User: The target is RTX toxin-activating lysine-acyltransferase from Roseobacteraceae.

Target sequence: MDQSGAQTGMTSTKTGMDGPKPEYPDQDQIAAYGAISFLYMRAAKYDRIALSDIRLLIQPPVDLRFYHVRNIEGVPRAAITWAFLSPEAEAKLINGQMIAPRDWASGKQAWIMELIAPYPGSNLGARLTKTFLKTLGPDHLTARFPRFASPGVLKHVTEFRRDGPDRWTSHRIPAREFDTIS

Starting minibinder: SSDRDYRLDHNSYTDPDGTLYVYVDIYDEDGDEPEVTVEVTVVTKGDHVTITADGDADDDDLLDAVLYVPNLLD

This is the structural model for those sequences.
């Protein structure tokens, strides 16, 4: 039940084409674990994060390469993770449940899962969102991210809708239209 | 880093029919004047909010402006 803004972290490398190999991360994946963990520690709303949360929040997108880390002067300053969800996995997400690792590549609907940009005075979150949207191929007509009022309580969903090859509109959809807990 | 920040600022106006117009100014990091101003239209119908941008700015600036406005509404 994590709350955050969300943005792109999957930097494709050619070694990721065969799917995840969780017992044999390459150096980029090890660096991604470190960078994303570092950013979680900087975000005040995660004043305690358990090691077990890493398994559900960080490992699946790193294994799948569904992340992008923005470094400035060699230091991680923002990160995004995403997933492609089935309708069943989407229902878990909007009801505030932690999805299983297998859910992260369960379907076709793009969802931003996490955006961590804990440094004031920057628009890195919006810039990462832009980067993520521009990496989506033409078959992806929408991308979504959940906004939670508190852990497990969905406030609304922001849905980006493609309106041209590089044009998107933004739509706020109230939580009740996703049949969430009232 | 090699990625220069650009700066965004805004002003807004709600017309008599209730449509919110947000004028997003996009500055080069070093600039004192906006490089471009994008008109973003925010239409609220019930609990739905739709945020769009059209105009002569290139698609990249339109997208930056669209992505900036949701943060103002939270």

Advisor: All structures and outcomes here are computed predictions, untested by experiment.

User: What does Lys45Glu/Val49Ile/Asp58Glu do to the binder?

Advisor: This variant is predicted to bind better and becomes the current lead. On the binder's fourth strand, Ile49 keeps valine's backbone hydrogen bond and packing with target Arg172, while positions 45 and 58 make no lasting target contact. Binder Tyr6 gains a backbone hydrogen bond to target Arg127, but no single mutation can be credited.

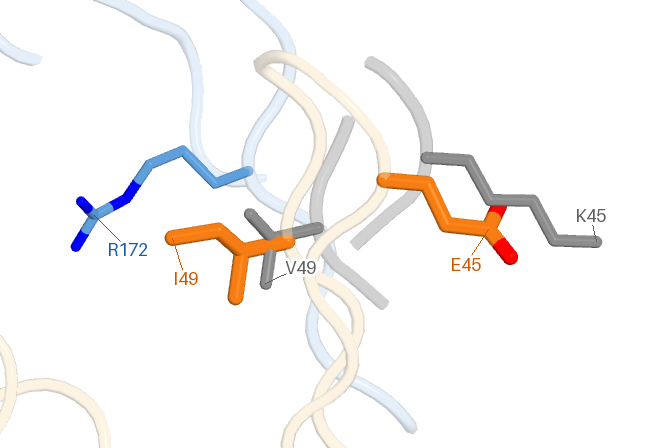
Val49Ile and Lys45Glu with target Arg172, showing old side chains in gray, new ones in orange and target residues in blue. The close-ups each come from a single predicted structure, whose polar contacts are dashed; the discussion ignores those that don't recur across predictions.

User: What about Asp9Ser/Glu29Leu?

Advisor: Predicted binding improves, so both mutations carry forward. Neither position 9, on the first strand, nor loop position 29 engages the target before or after, so the contacts don't explain the gain.

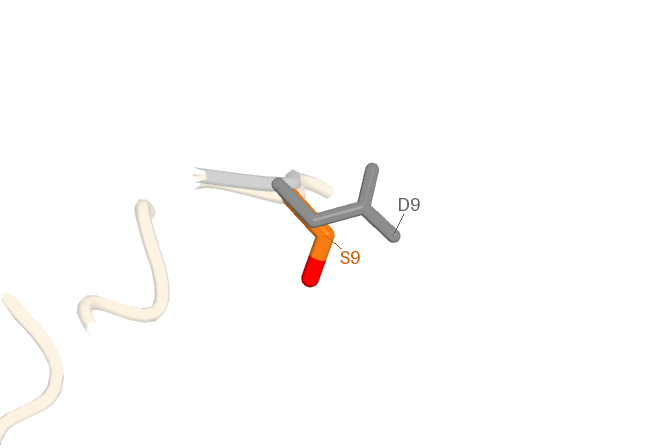
Asp9Ser, with no target residue near enough to draw.

User: And Leu8Thr/Ile51His/Pro70His?

Advisor: It is predicted to bind worse and is dropped. Thr8 turns a glancing contact with target Asn123 into a hydrogen bond, and His51 preserves the strand pairing with target Ser170. In the helix, His70 reaches target Thr158 and Phe160, but binder Val66 loses its contact with target Thr169, perhaps because the larger ring nudges the helix.

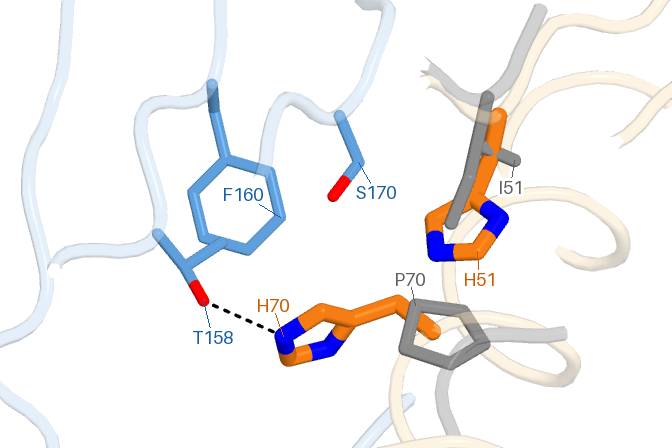
Ile51His and Pro70His with target Thr158, Phe160 and Ser170.

User: How does Pro70Ala fare?

Advisor: It is predicted to bind better and joins the current lead. Like proline, Ala70 only grazes target Ser170, but binder Leu73 gains a backbone hydrogen bond to target Arg172, and binder Asp74 a salt bridge to target Arg147. Alanine suits a helix better than proline and probably lets its end settle without adding bulk.

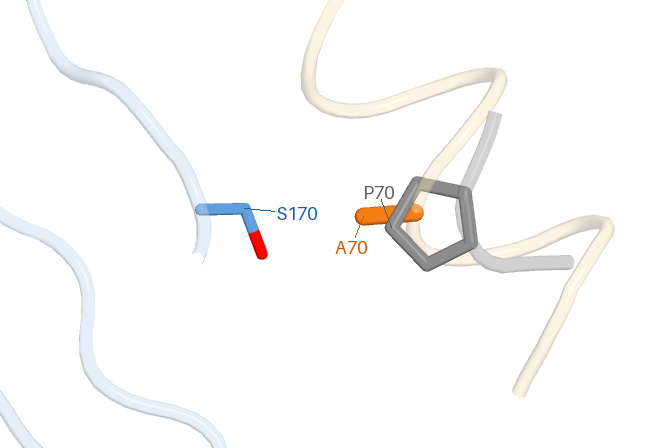
Pro70Ala beside target Ser170.

User: What happens with Asp60Pro/Ala70Leu?

Advisor: Predicted binding is far worse, so the current lead stands. Pro60 gives up aspartate's salt bridges to target Lys130 and Lys134. Leu70 rests against target Thr158 and Phe160, while binder Val66, Leu67 and Leu73 lose contacts. The missing charge, a proline in the helix or crowding at 70 could be responsible.

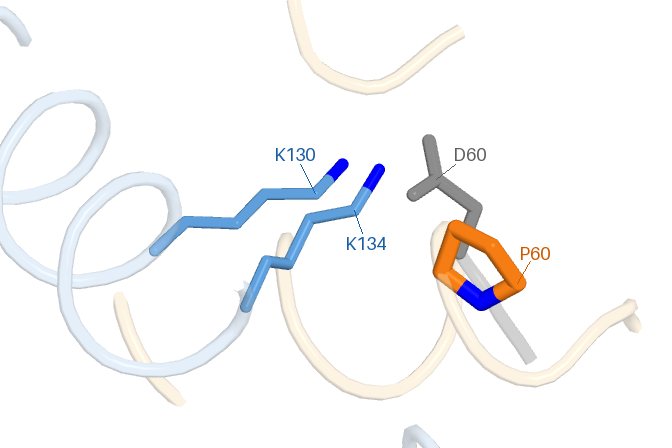
Asp60Pro with target Lys130 and Lys134.

User: And Asp3Ala/Asp47His?

Advisor: This pair of loop mutations is predicted to bind far worse and is discarded. Ala3 loses faint contacts with target Arg70 and Arg127. His47 still lies against target Pro174 but lacks the salt bridge to Arg176, and the binder shifts position. That bridge may help anchor it.

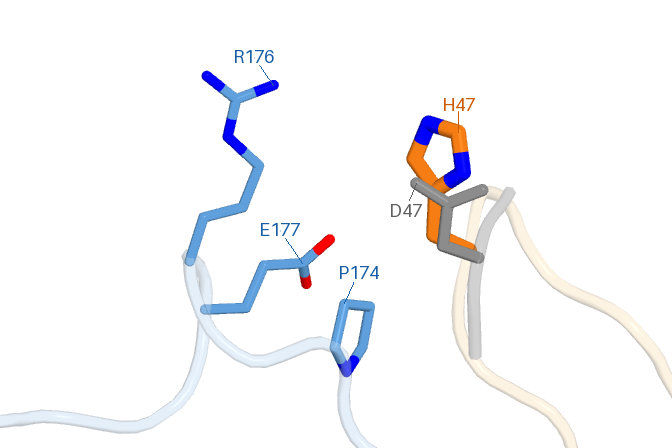
Asp47His with target Pro174, Arg176 and Glu177.

User: What does Asp3Tyr/Val66Leu do?

Advisor: Predicted binding is about the same, and neither mutation is kept. Tyr3 stays as peripheral as aspartate. In the helix, Leu66 touches target Trp168 as well as valine's partner Thr169, so there seems to be room for it, without evident benefit.

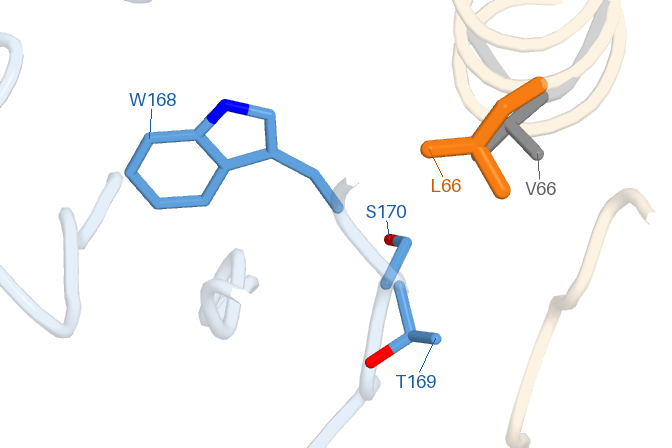
Val66Leu with target Trp168, Thr169 and Ser170.

User: And Thr52Leu?

Advisor: It is predicted to bind about as well as the current lead, which stays. Either side chain leans on target Thr169 from the fourth strand, suggesting that threonine's hydroxyl is dispensable there.

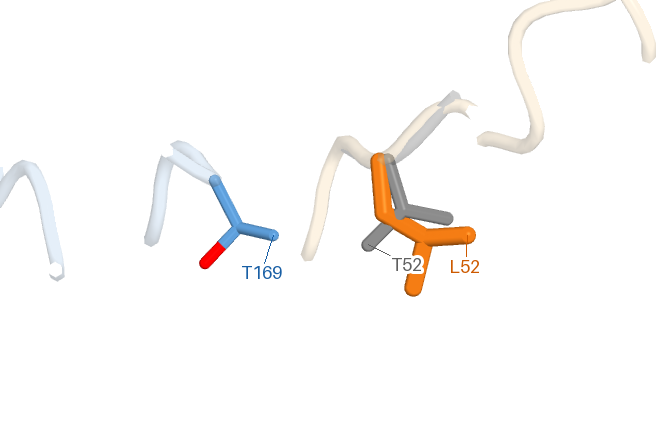
Thr52Leu beside target Thr169.

User: What about Asp3Gln/Ile49Val/Leu63Asn?

Advisor: Predicted binding hardly changes, so the variant is set aside. Gln3 only brushes target Arg127, and Val49 keeps the pairing with target Arg172. In the helix, Asn63 trades leucine's packing against target Lys130 and Trp168 for hydrogen bonds to the backbone of Asp166 and Trp168. Binder Asp59 also gains a salt bridge to target Arg167, so polar contacts may offset the lost packing.

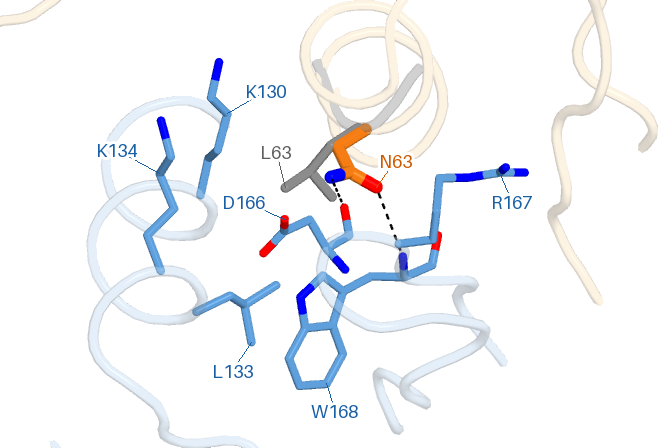
Leu63Asn with target Lys130, Leu133, Lys134, Asp166, Arg167 and Trp168.

User: How about Leu63Met/Leu73Glu?

Advisor: This one is predicted to bind worse and is not adopted. Met63 retains leucine's contacts and adds target Leu133 and Lys134, while Glu73 keeps the backbone hydrogen bond to target Arg172. The contacts don't account for the decline, though methionine's flexibility or the new charge might.

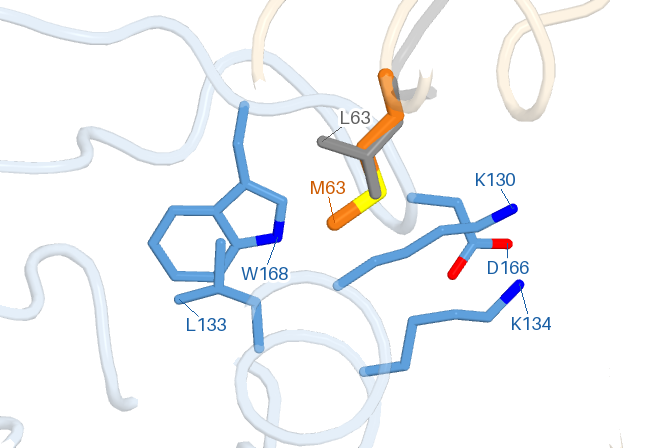
Leu63Met with target Lys130, Leu133, Lys134, Asp166 and Trp168.

User: And Asp5Leu/Leu67Phe?

Advisor: The prediction is for far worse binding, so both are rejected. Loop residue Leu5 meets target Ile72 but forfeits salt bridges to Arg70 and Arg127. Phe67 occupies leucine's patch of target Ala126, Thr129, Lys130, Leu133 and Phe160, and also reaches Trp168. Either the lost charge pairing or an oversized ring could outweigh the extra packing.

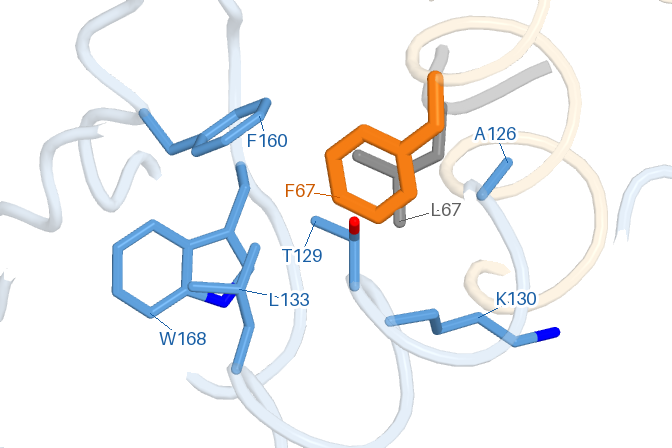
Leu67Phe with target Ala126, Thr129, Lys130, Leu133, Phe160 and Trp168.

User: What comes of Asp3Tyr/Ala53Tyr/Asp59Arg?

Advisor: It is predicted to bind far worse, leaving the current lead in place. Tyr3 settles against target Arg70, and Tyr53 against target Arg167, where alanine offers a backbone hydrogen bond. However, Arg59 loses aspartate's contacts with target Asp166 and Arg167, and binder Asp54 loses its salt bridge to that arginine. Target Arg167 probably prefers acidic neighbors.

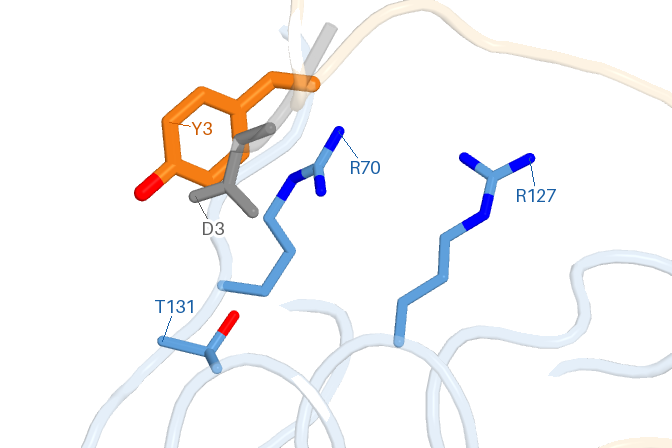
Asp3Tyr with target Arg70, Arg127 and Thr131.

User: And Leu8Ala/Ala53Ile/Leu67Met?

Advisor: Predicted binding is far worse, and the variant is dropped. It cannot be placed reliably on the target, so its contacts are unknown. Leu8 is marginal in the current lead, which casts more suspicion on altering Ala53, beside target Arg167, or the closely packed Leu67.

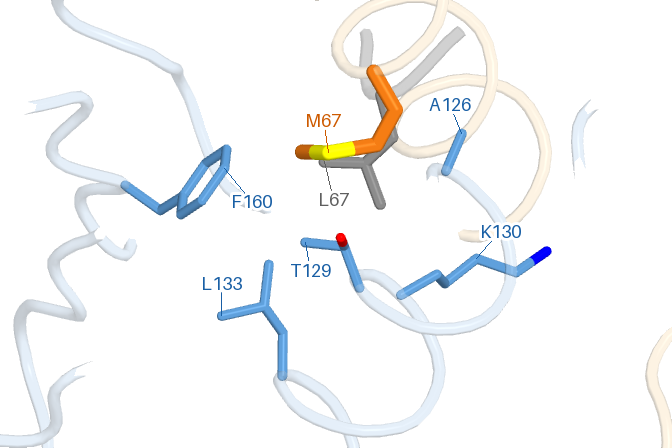
Leu67Met with target Ala126, Thr129, Lys130, Leu133 and Phe160.

User: What does Tyr6Arg/Tyr68Phe do?

Advisor: It makes little difference to predicted binding and is not retained. Loop residue Arg6 only skims target Arg127, and helix residue Phe68 only skims target Asn123 and Ala126. The tyrosines pack more closely, but that seems to matter little in this design.

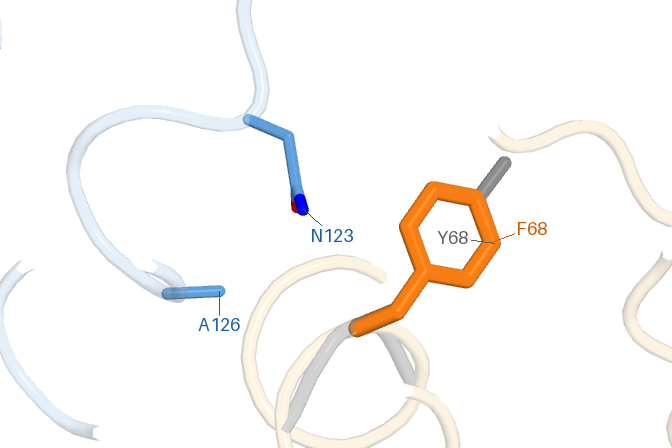
Tyr68Phe with target Asn123 and Ala126.

User: How does Asp59Gln/Asp60Tyr/Leu67Phe fare?

Advisor: It is predicted to bind far worse and is discarded, with no trustworthy bound structure. It removes helix acids facing target Arg167, Lys130 and Lys134 while enlarging position 67. Both charge matching and fit plausibly suffer.

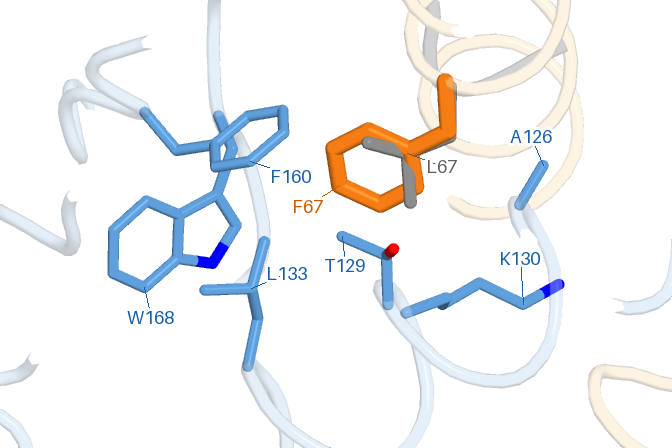
Leu67Phe with target Ala126, Thr129, Lys130, Leu133, Phe160 and Trp168.

User: And Asp47Tyr/Ile51Phe/Leu67Asn?

Advisor: Far worse binding is predicted here too, so the current lead holds. The variant's placement is uncertain. It removes the acid paired with target Arg176, adds bulk beside target Ser170 and offers a polar side chain to a largely nonpolar patch, any of which could hurt.

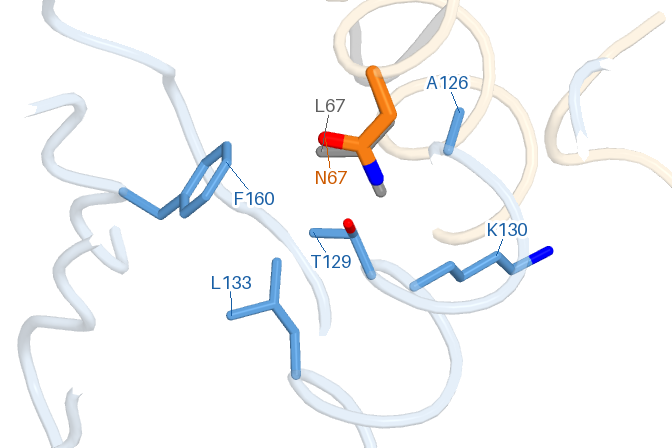
Leu67Asn, with the variant laid onto the earlier design's pose, beside target Ala126, Thr129, Lys130, Leu133 and Phe160.

User: What about Arg4Tyr/Leu8Asp/Leu62Lys?

Advisor: This variant is predicted to bind better and becomes the current lead. Tyr4 exchanges a backbone hydrogen bond to target Arg127 for packing against target Ile72 and Glu73. Where leucine only grazes target Asn123, Asp8 makes a backbone hydrogen bond to it and a salt bridge to Arg127. Binder Asp5 also gains hydrogen bonds to target Ser122 and Asn123. These loop gains may outweigh placing helix residue Lys62 near the like charge of target Arg167, though no mutation is tested alone.

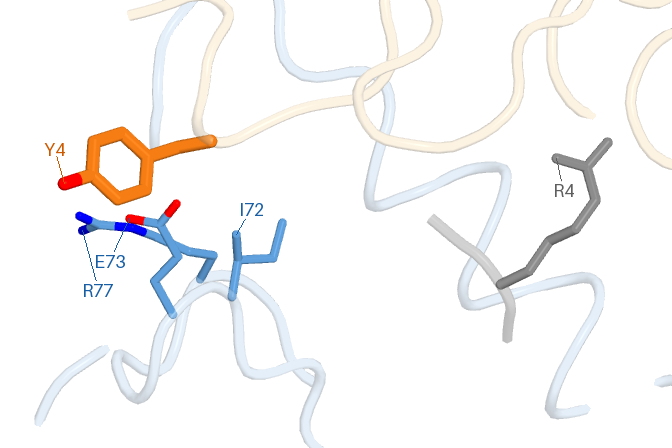
Arg4Tyr, with the old binder laid onto the new pose, beside target Ile72, Glu73 and Arg77.

User: Which design is best overall?

Advisor: The current lead, which is predicted to bind far better than the start and has a confidently modelled interface. It carries Arg4Tyr/Leu8Asp/Asp9Ser/Glu29Leu/Lys45Glu/Val49Ile/Asp58Glu/Leu62Lys/Pro70Ala.

Final sequence: SSDYDYRDSHNSYTDPDGTLYVYVDIYDLDGDEPEVTVEVTVVTEGDHITITADGDAEDDDKLDAVLYVANLLD

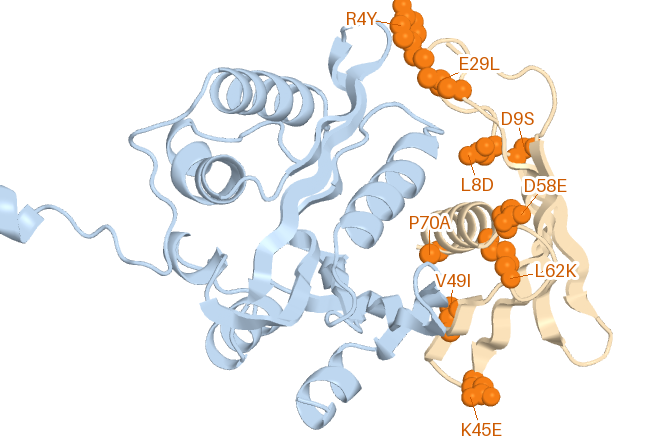
The final complex, with the target pale blue, the binder pale orange and side chains that differ from the start as orange spheres.

User: What does this target want from a binder?

Advisor: The predictions favor a strand and a helix flanked by acids. Binder Ile49 and Ile51 pair through their backbones with target Arg172 and Ser170. On the helix, Leu67 sits against target Leu133 and Phe160, and Leu63 against target Lys130 and Trp168. Small, helix-friendly alanine at 70 is the only gain traced to a single mutation.

Acidic side chains match the target's basic surface: binder Asp8 pairs with target Arg127, Asp47 with Arg176, Asp54 with Arg167, Asp60 with Lys130 and Lys134, Asp64 with Arg127 and Lys130, and Asp74 with Arg147. Near the binder's N-terminus, Tyr4 and Tyr6 add aromatic packing, while positions 52 and 66 appear to tolerate leucine.

The predictions argue against replacing binder Leu67, putting bulk at 70, or removing the acids at 5, 47, 59 and 60, although each warning rests on variants with several mutations. Extra packing alone is a poor guide to better predicted binding.